Scientist: The binder covers a mostly helical face of a globin from Alphaproteobacteria, where a hydrophobic patch is bordered by charged side chains.

The target sequence is: MSIEAEVQTPNTPYYRLGGAPVFEAICDRFYDLMDEDPRYAELRAMHAPDLTPIRKALPQFLAGWAGGPRDWFEAIPGRCMMSVHKSLTIDQTVAVQWAEAMKRAVADVAPEPADMAQAMGEVLADLARGMGKA

The starting minibinder, 73 residues long, is: QNSSLYFLEELEKSIRSEYIEDIVRDFVESLFNKFEEQGVKLTKEKKELLRYISEKYPEFKKEYFSEELLKEI

The two are predicted to dock like this:
């Protein structure tokens, strides 16, 4: 019997920021903001009335993106940011709202290390703004 | 501080190369969509990121970086 069965957690940003509980908290906060704050009304209108499926999907995407489990990417062969972006028409107003809500969600959860959390929020905001159409 | 470059470098230290290319593609695609569609001038931070990518990822340099862009960054 091996009592030193080790699980090597990779030292990726996903795990350094706290892994699944943190990323789930960020995404729950993000969708709470989208659902409750009228400044994100255009973004909210792009989404189905029931957010439960995307509340599960977003943390899976972010996990693989930040170096954690890749369930989202492996569920459908060829699935990537481009395929998700192609399926949506996103104007710049919506993209900016997504970016701002995500930065707020990361800041509200305030995971450590703080410099890495802030950097992740900025990168996600930049990616979102880059997907918007004028 | 260049948040995008910092975050990319932290990922590079710890994930397999096949996964990093997907993430780099998202970075590049996002920037090029904005640059091409809106004519927005690149910030210093974005130029630094693009220069880093062009030097470290030759296939992305070939695929996305025009000679004009390489002169700019």

How do they meet?

Colleague: All structures here are modelled, and their effects on binding are computed rather than measured. Binder helix 1 lies against target P13, W65 and A119, helix 2 runs past target M82, V123 and L127, and helix 3 reaches target D126. Each round makes replacements in the parent sequence, meaning the best binder so far.

Scientist: What happens with S14→T and Y19→H?

Colleague: Predicted affinity falls sharply. In the parent sequence, S14 in helix 1 touches target T12, and Y19 in helix 2 rests against target R70. The variant cannot be placed reliably, so the cause is unclear.

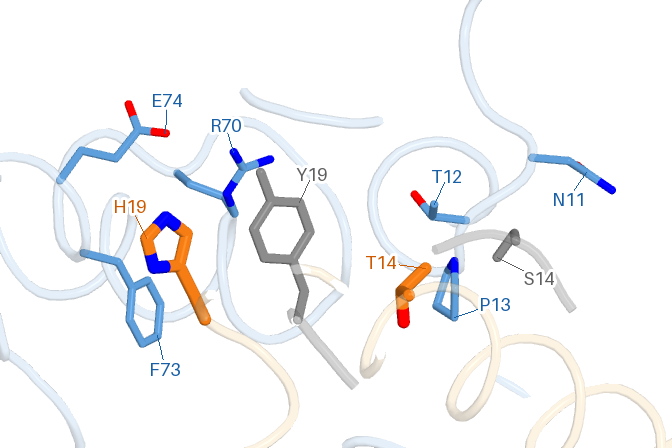
S14→T and Y19→H are overlaid on the parent pose near target T12 and R70, with old side chains gray, new ones orange and target residues blue. In every panel, a dashed line is a polar contact in that particular model; the text follows the consensus of the predictions, so the two can differ.

Scientist: And F7→D with S30→M?

Colleague: Computed binding goes far down, and the pose is uncertain. Binder F7 sits among target P13, W65, M120 and V123, where burying a charge is probably costly. Methionine also cannot keep the hydrogen bond from S30 to the backbone of target L127.

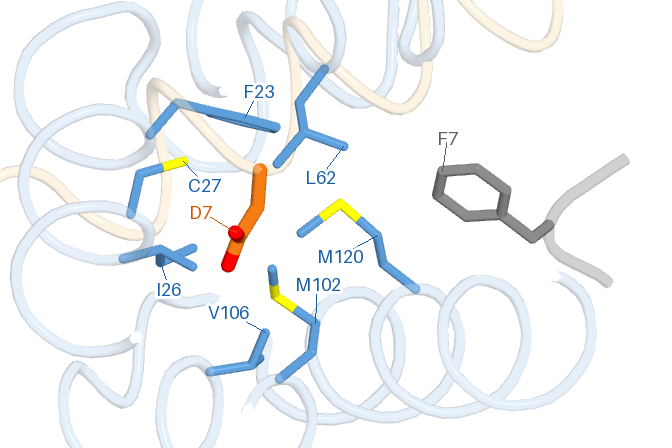
F7→D is overlaid on the parent pose, with target residues including F23, L62 and M120.

Scientist: What about Y19→Q and E29→D?

Colleague: The pair is predicted to be strongly deleterious. It removes the ring beside target R70 and shortens the helix 2 side chain touching target M82. Either might matter, but there is no dependable structure to consult.

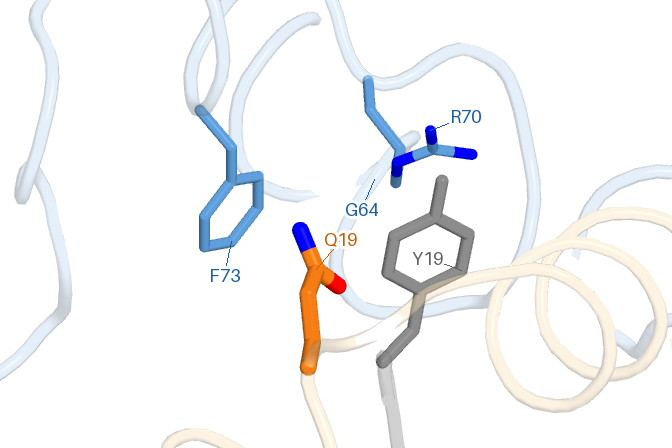
Y19→Q is superimposed on the parent pose near target G64, R70 and F73.

Scientist: How do Y6→L and E29→I fare?

Colleague: Predicted binding is much weaker, again without a trustworthy pose. Y6 in helix 1 lies along target D115, M116 and A119 and hydrogen-bonds to D115. Leucine may cover that stretch poorly, or branched isoleucine may fit badly beside target M82.

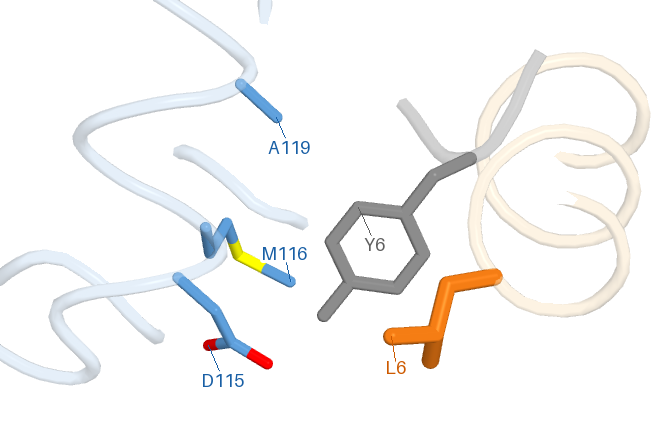
Y6→L is overlaid on the parent pose beside target D115, M116 and A119.

Scientist: What do L11→G and Q38→H do?

Colleague: They are predicted to weaken binding greatly. L11 in helix 1 covers target P13 and A66, while Q38 in helix 2 only grazes the target. Glycine removes that cover and may loosen the helix, though the variant's placement is unresolved. The starting design remains the parent sequence.

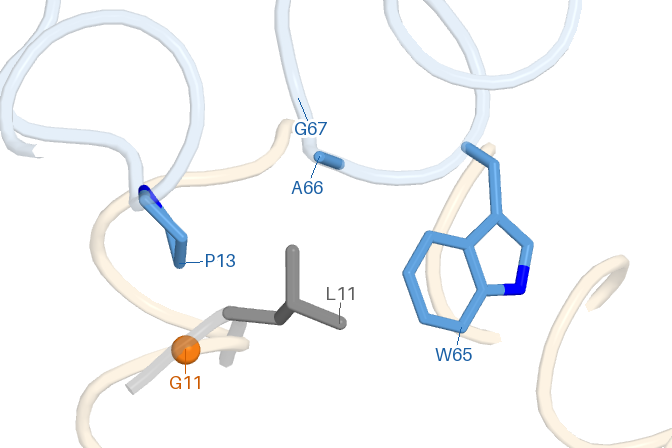
L11→G is superimposed on the parent pose near target P13 and A66.

Scientist: And F27→Y with S30→A?

Colleague: Predicted affinity rises, and both helix 2 replacements enter the parent sequence. Y27 keeps the old contact with target V123, extends to D126 and L127, and hydrogen-bonds to D126. A30 gives up serine's hydrogen bond but nestles against target L127 and G130. Tyrosine plausibly suits this boundary between nonpolar and charged surface, although the round cannot apportion the gain.

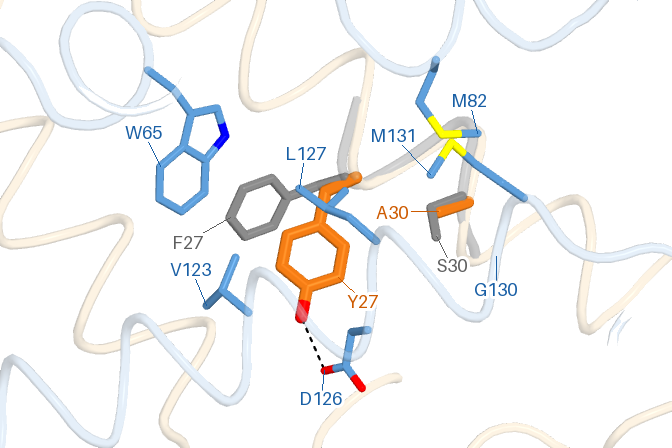
F27→Y and S30→A are shown with target V123, D126, L127 and G130.

Scientist: What follows from L11→Y and E29→Y?

Colleague: Computed binding goes down steeply. Y11 keeps target P13 and A66 and adds G67, while Y29 still meets target M82. However, binder F7 loses target M116 and A119, suggesting that the added bulk disturbs the fit nearby.

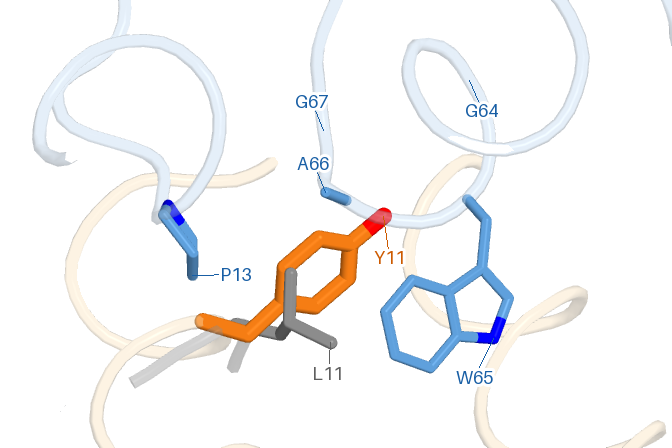
L11→Y is shown beside target P13, A66 and G67.

Scientist: How about F7→V with E37→Y?

Colleague: There is a large fall in predicted affinity. V7 reaches only target A119 and V123, losing P13, W65, M116 and M120, so it probably underfills the patch. In helix 2, Y37 also forfeits the salt bridge from E37 to target K133.

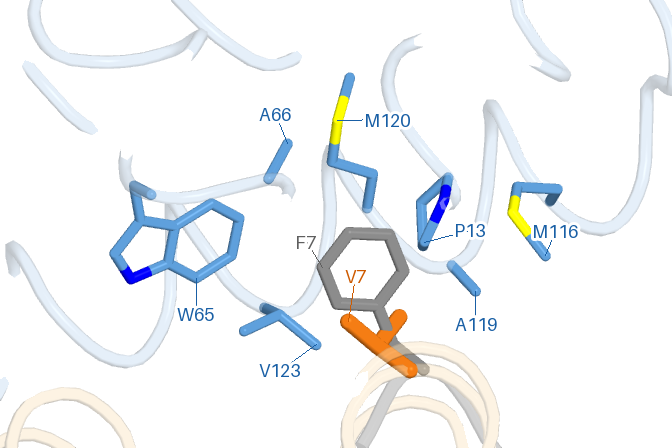
F7→V is shown among target P13, W65, A119, M120 and V123.

Scientist: And S4→R with L11→G?

Colleague: Predicted binding is far weaker, with no reliable pose. S4 in helix 1 hydrogen-bonds to target D126. Arginine could in principle pair with that acid, but any benefit may be masked by losing leucine against target P13 and A66.

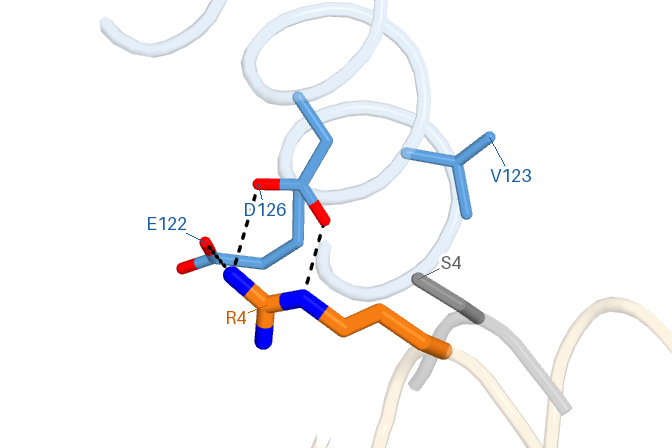
S4→R is shown near target E122, V123 and D126.

Scientist: What comes of D26→E and Q38→Y?

Colleague: They are predicted to be deleterious. In helix 2, E26 retains target C80 and M82 and adds contact with M81, including a hydrogen bond to its backbone. Y38 makes no lasting contact where glutamine made faint ones. These contacts do not explain the decline.

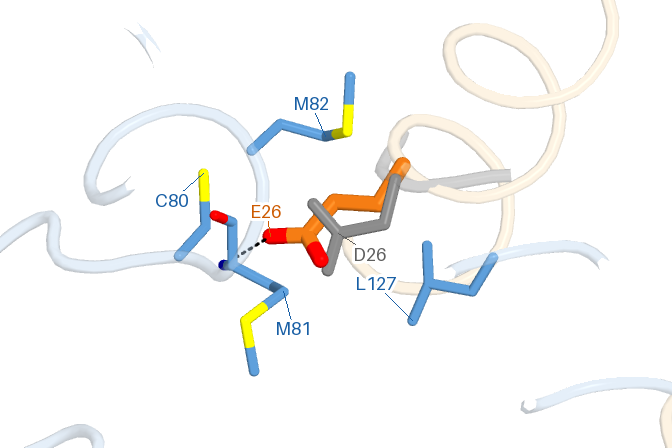
D26→E is shown with target C80, M81 and M82.

Scientist: What about K34→I and Q38→S?

Colleague: Computed binding goes up, making this the parent sequence. I34 in helix 2 loses lysine's hydrogen bond to the backbone of target R129, but still lies against R129 and G130 and adds D126. Binder L31 and N33 gain contact with target D126 and G130, respectively, while S38 has no stable partner. Closer seating of the helix may be responsible, though neither replacement is isolated.

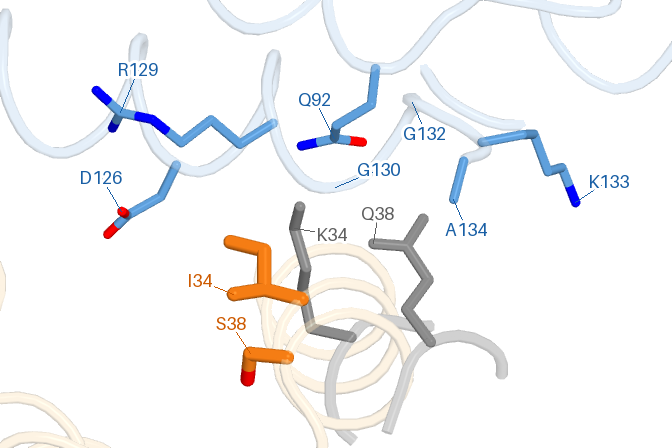
K34→I and Q38→S are shown near target D126, R129, G130 and G132.

Scientist: How do E10→L and L11→Y turn out?

Colleague: Predicted affinity falls a long way. L10 in helix 1 still touches target M116 but loses the salt bridge to R16. Y11 keeps target P13 and A66 and hydrogen-bonds to the backbone of W65, yet binder F7 again loses target M116. Both lost charge pairing and crowding are plausible.

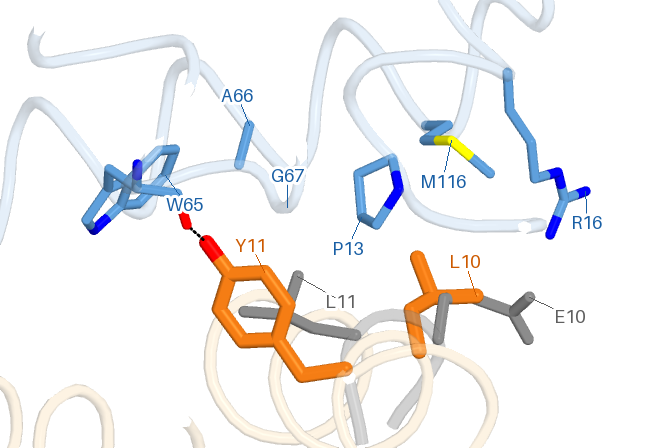
E10→L and L11→Y are shown with target P13, R16, W65 and M116.

Scientist: And D26→Y with Y27→F?

Colleague: These are predicted to weaken binding severely, leaving the pose in doubt. Phenylalanine lacks the hydroxyl that bonds to target D126. Binder D26 fits against target C80 and M82 and bonds to the backbone of M81, an arrangement a bulky ring may disrupt.

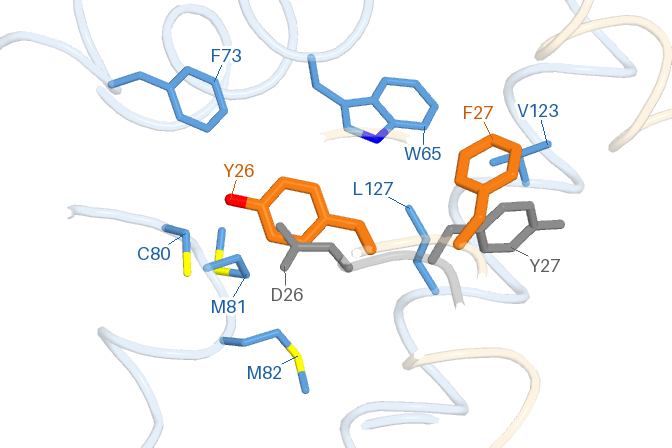
D26→Y and Y27→F are shown near target C80, M81, M82 and V123.

Scientist: What happens with Y6→F and S38→Q?

Colleague: Predicted binding is stronger, and both are carried forward. F6 covers target D115, M116 and A119 just as Y6 does. In the parent sequence, tyrosine no longer hydrogen-bonds there, so its hydroxyl seems dispensable. The restored Q38 now hydrogen-bonds to the backbone of target R129 and G132, apparently beyond serine's reach. Either replacement could contribute.

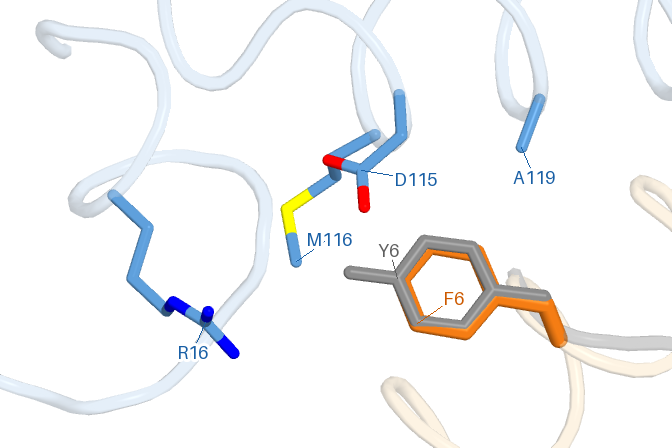
Y6→F is shown beside target D115, M116 and A119.

Scientist: What do F35→Y and K46→Q do?

Colleague: Computed binding goes down. Neither ring at binder position 35 in helix 2 steadily contacts the target. In helix 3, Q46 trades a salt bridge with target D126 for a hydrogen bond, and binder I34 loses D126 too. That acid may prefer a positive partner.

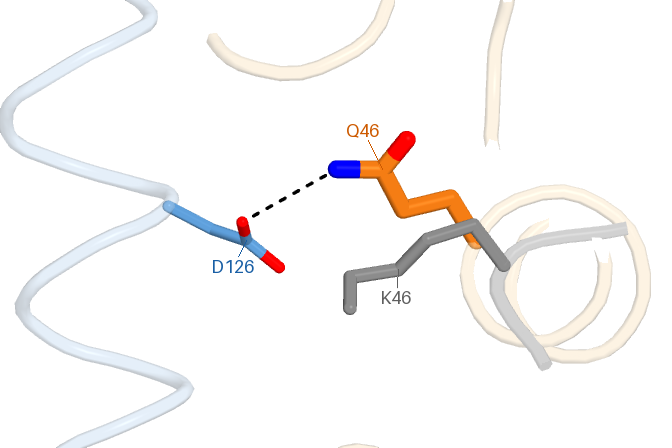
K46→Q is shown with target D126.

Scientist: And S3→L with D22→E?

Colleague: The combination is predicted to be highly deleterious. L3 in helix 1 keeps target A119 and adds Q118. In helix 2, E22 forms a salt bridge with target R70, where D22 has no steady partner. The added contacts leave the loss unexplained.

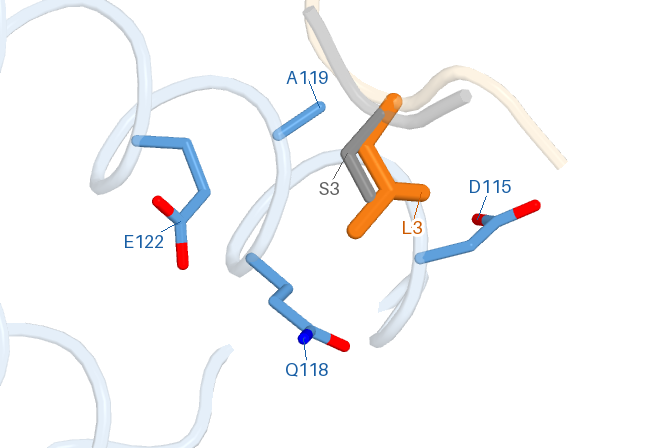
S3→L is shown near target Q118, A119 and E122.

Scientist: How does Y19→H fare alongside K46→Q?

Colleague: Predicted affinity falls. H19 preserves contact with target R70 and adds a hydrogen bond to it. The salt bridge to target D126 disappears again, as does the contact between binder I34 and that acid. The repetition points toward K46→Q without isolating it.

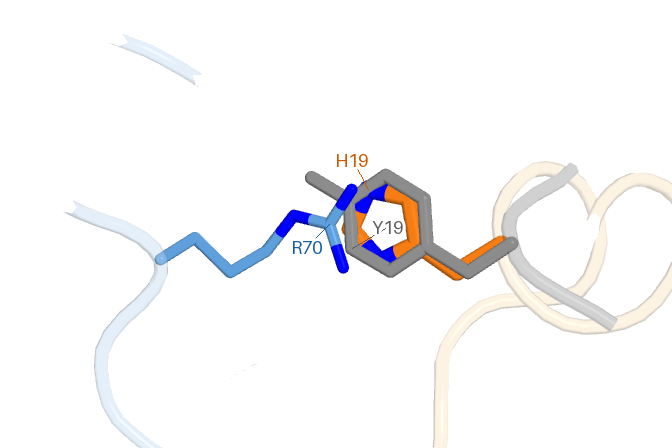
Y19→H is shown beside target R70.

Scientist: What about S3→L with S14→T?

Colleague: Predicted binding is much weaker. L3 again adds target Q118, while T14 touches target N11 instead of T12. Each replacement also features in another large loss, so these sites may favor small side chains, though the contacts show no clear cause.

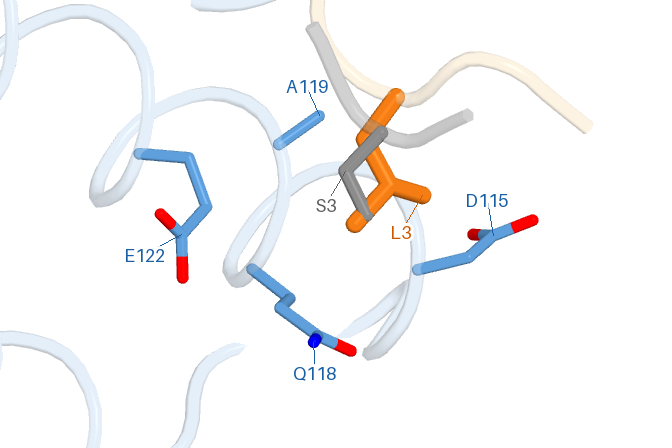
S3→L is shown with target D115, Q118, A119 and E122.

Scientist: And S4→I with L31→D?

Colleague: Computed binding goes down heavily. I4 rests against target V123 and D126, which serine only brushes. In helix 2, D31 puts a negative charge beside target D126 in place of leucine's nonpolar contact, and binder Y27 and I34 both lose that residue. Repulsion is a likely contributor.

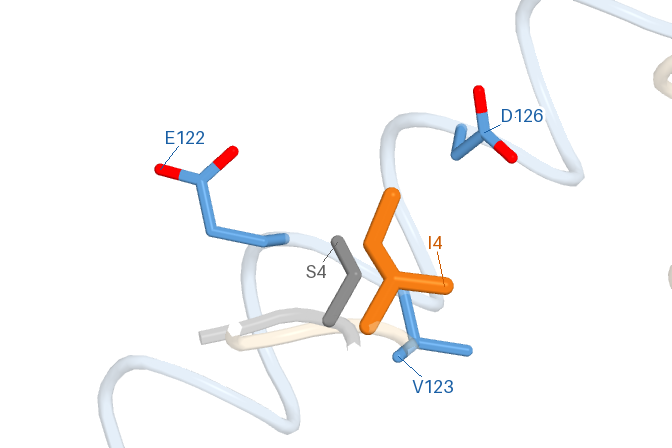
S4→I is shown near target E122, V123 and D126.

Scientist: Which design comes out best overall?

Colleague: The one carrying Y6→F, F27→Y, S30→A and K34→I, with Q38 restored. Its predicted binding is far stronger than that of the starting design, and its interface is modelled with confidence.

Its sequence is: QNSSLFFLEELEKSIRSEYIEDIVRDYVEALFNIFEEQGVKLTKEKKELLRYISEKYPEFKKEYFSEELLKEI

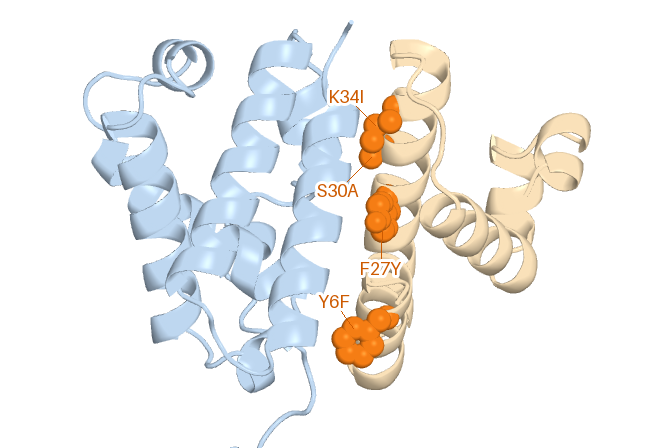
The final complex has the target in pale blue and the binder in pale orange, with side chains that differ from the start as orange spheres.

Scientist: What does this target want from a binder?

Colleague: The replacements come in pairs, so preferences at single positions are inferences. On helix 1, the predictions favor a large hydrophobic F7 in the patch around target W65, an aromatic ring at position 6, leucine at 11, and acidic E10 facing target R16.

On helix 2, they favor Y27 spanning target V123 and D126, a small A30 against target L127, nonpolar L31 and I34, and Q38 reaching the target backbone. Keeping binder Y19 beside target R70 and D26 beside target M82 also fits, as does a positive K46 on helix 3 paired with target D126.

They disfavor shrinking or charging binder position 7, glycine or tyrosine at 11, enlarging the serines at 3, 4 and 14, and placing an acid next to target D126. Extra contacts alone do not ensure stronger predicted binding.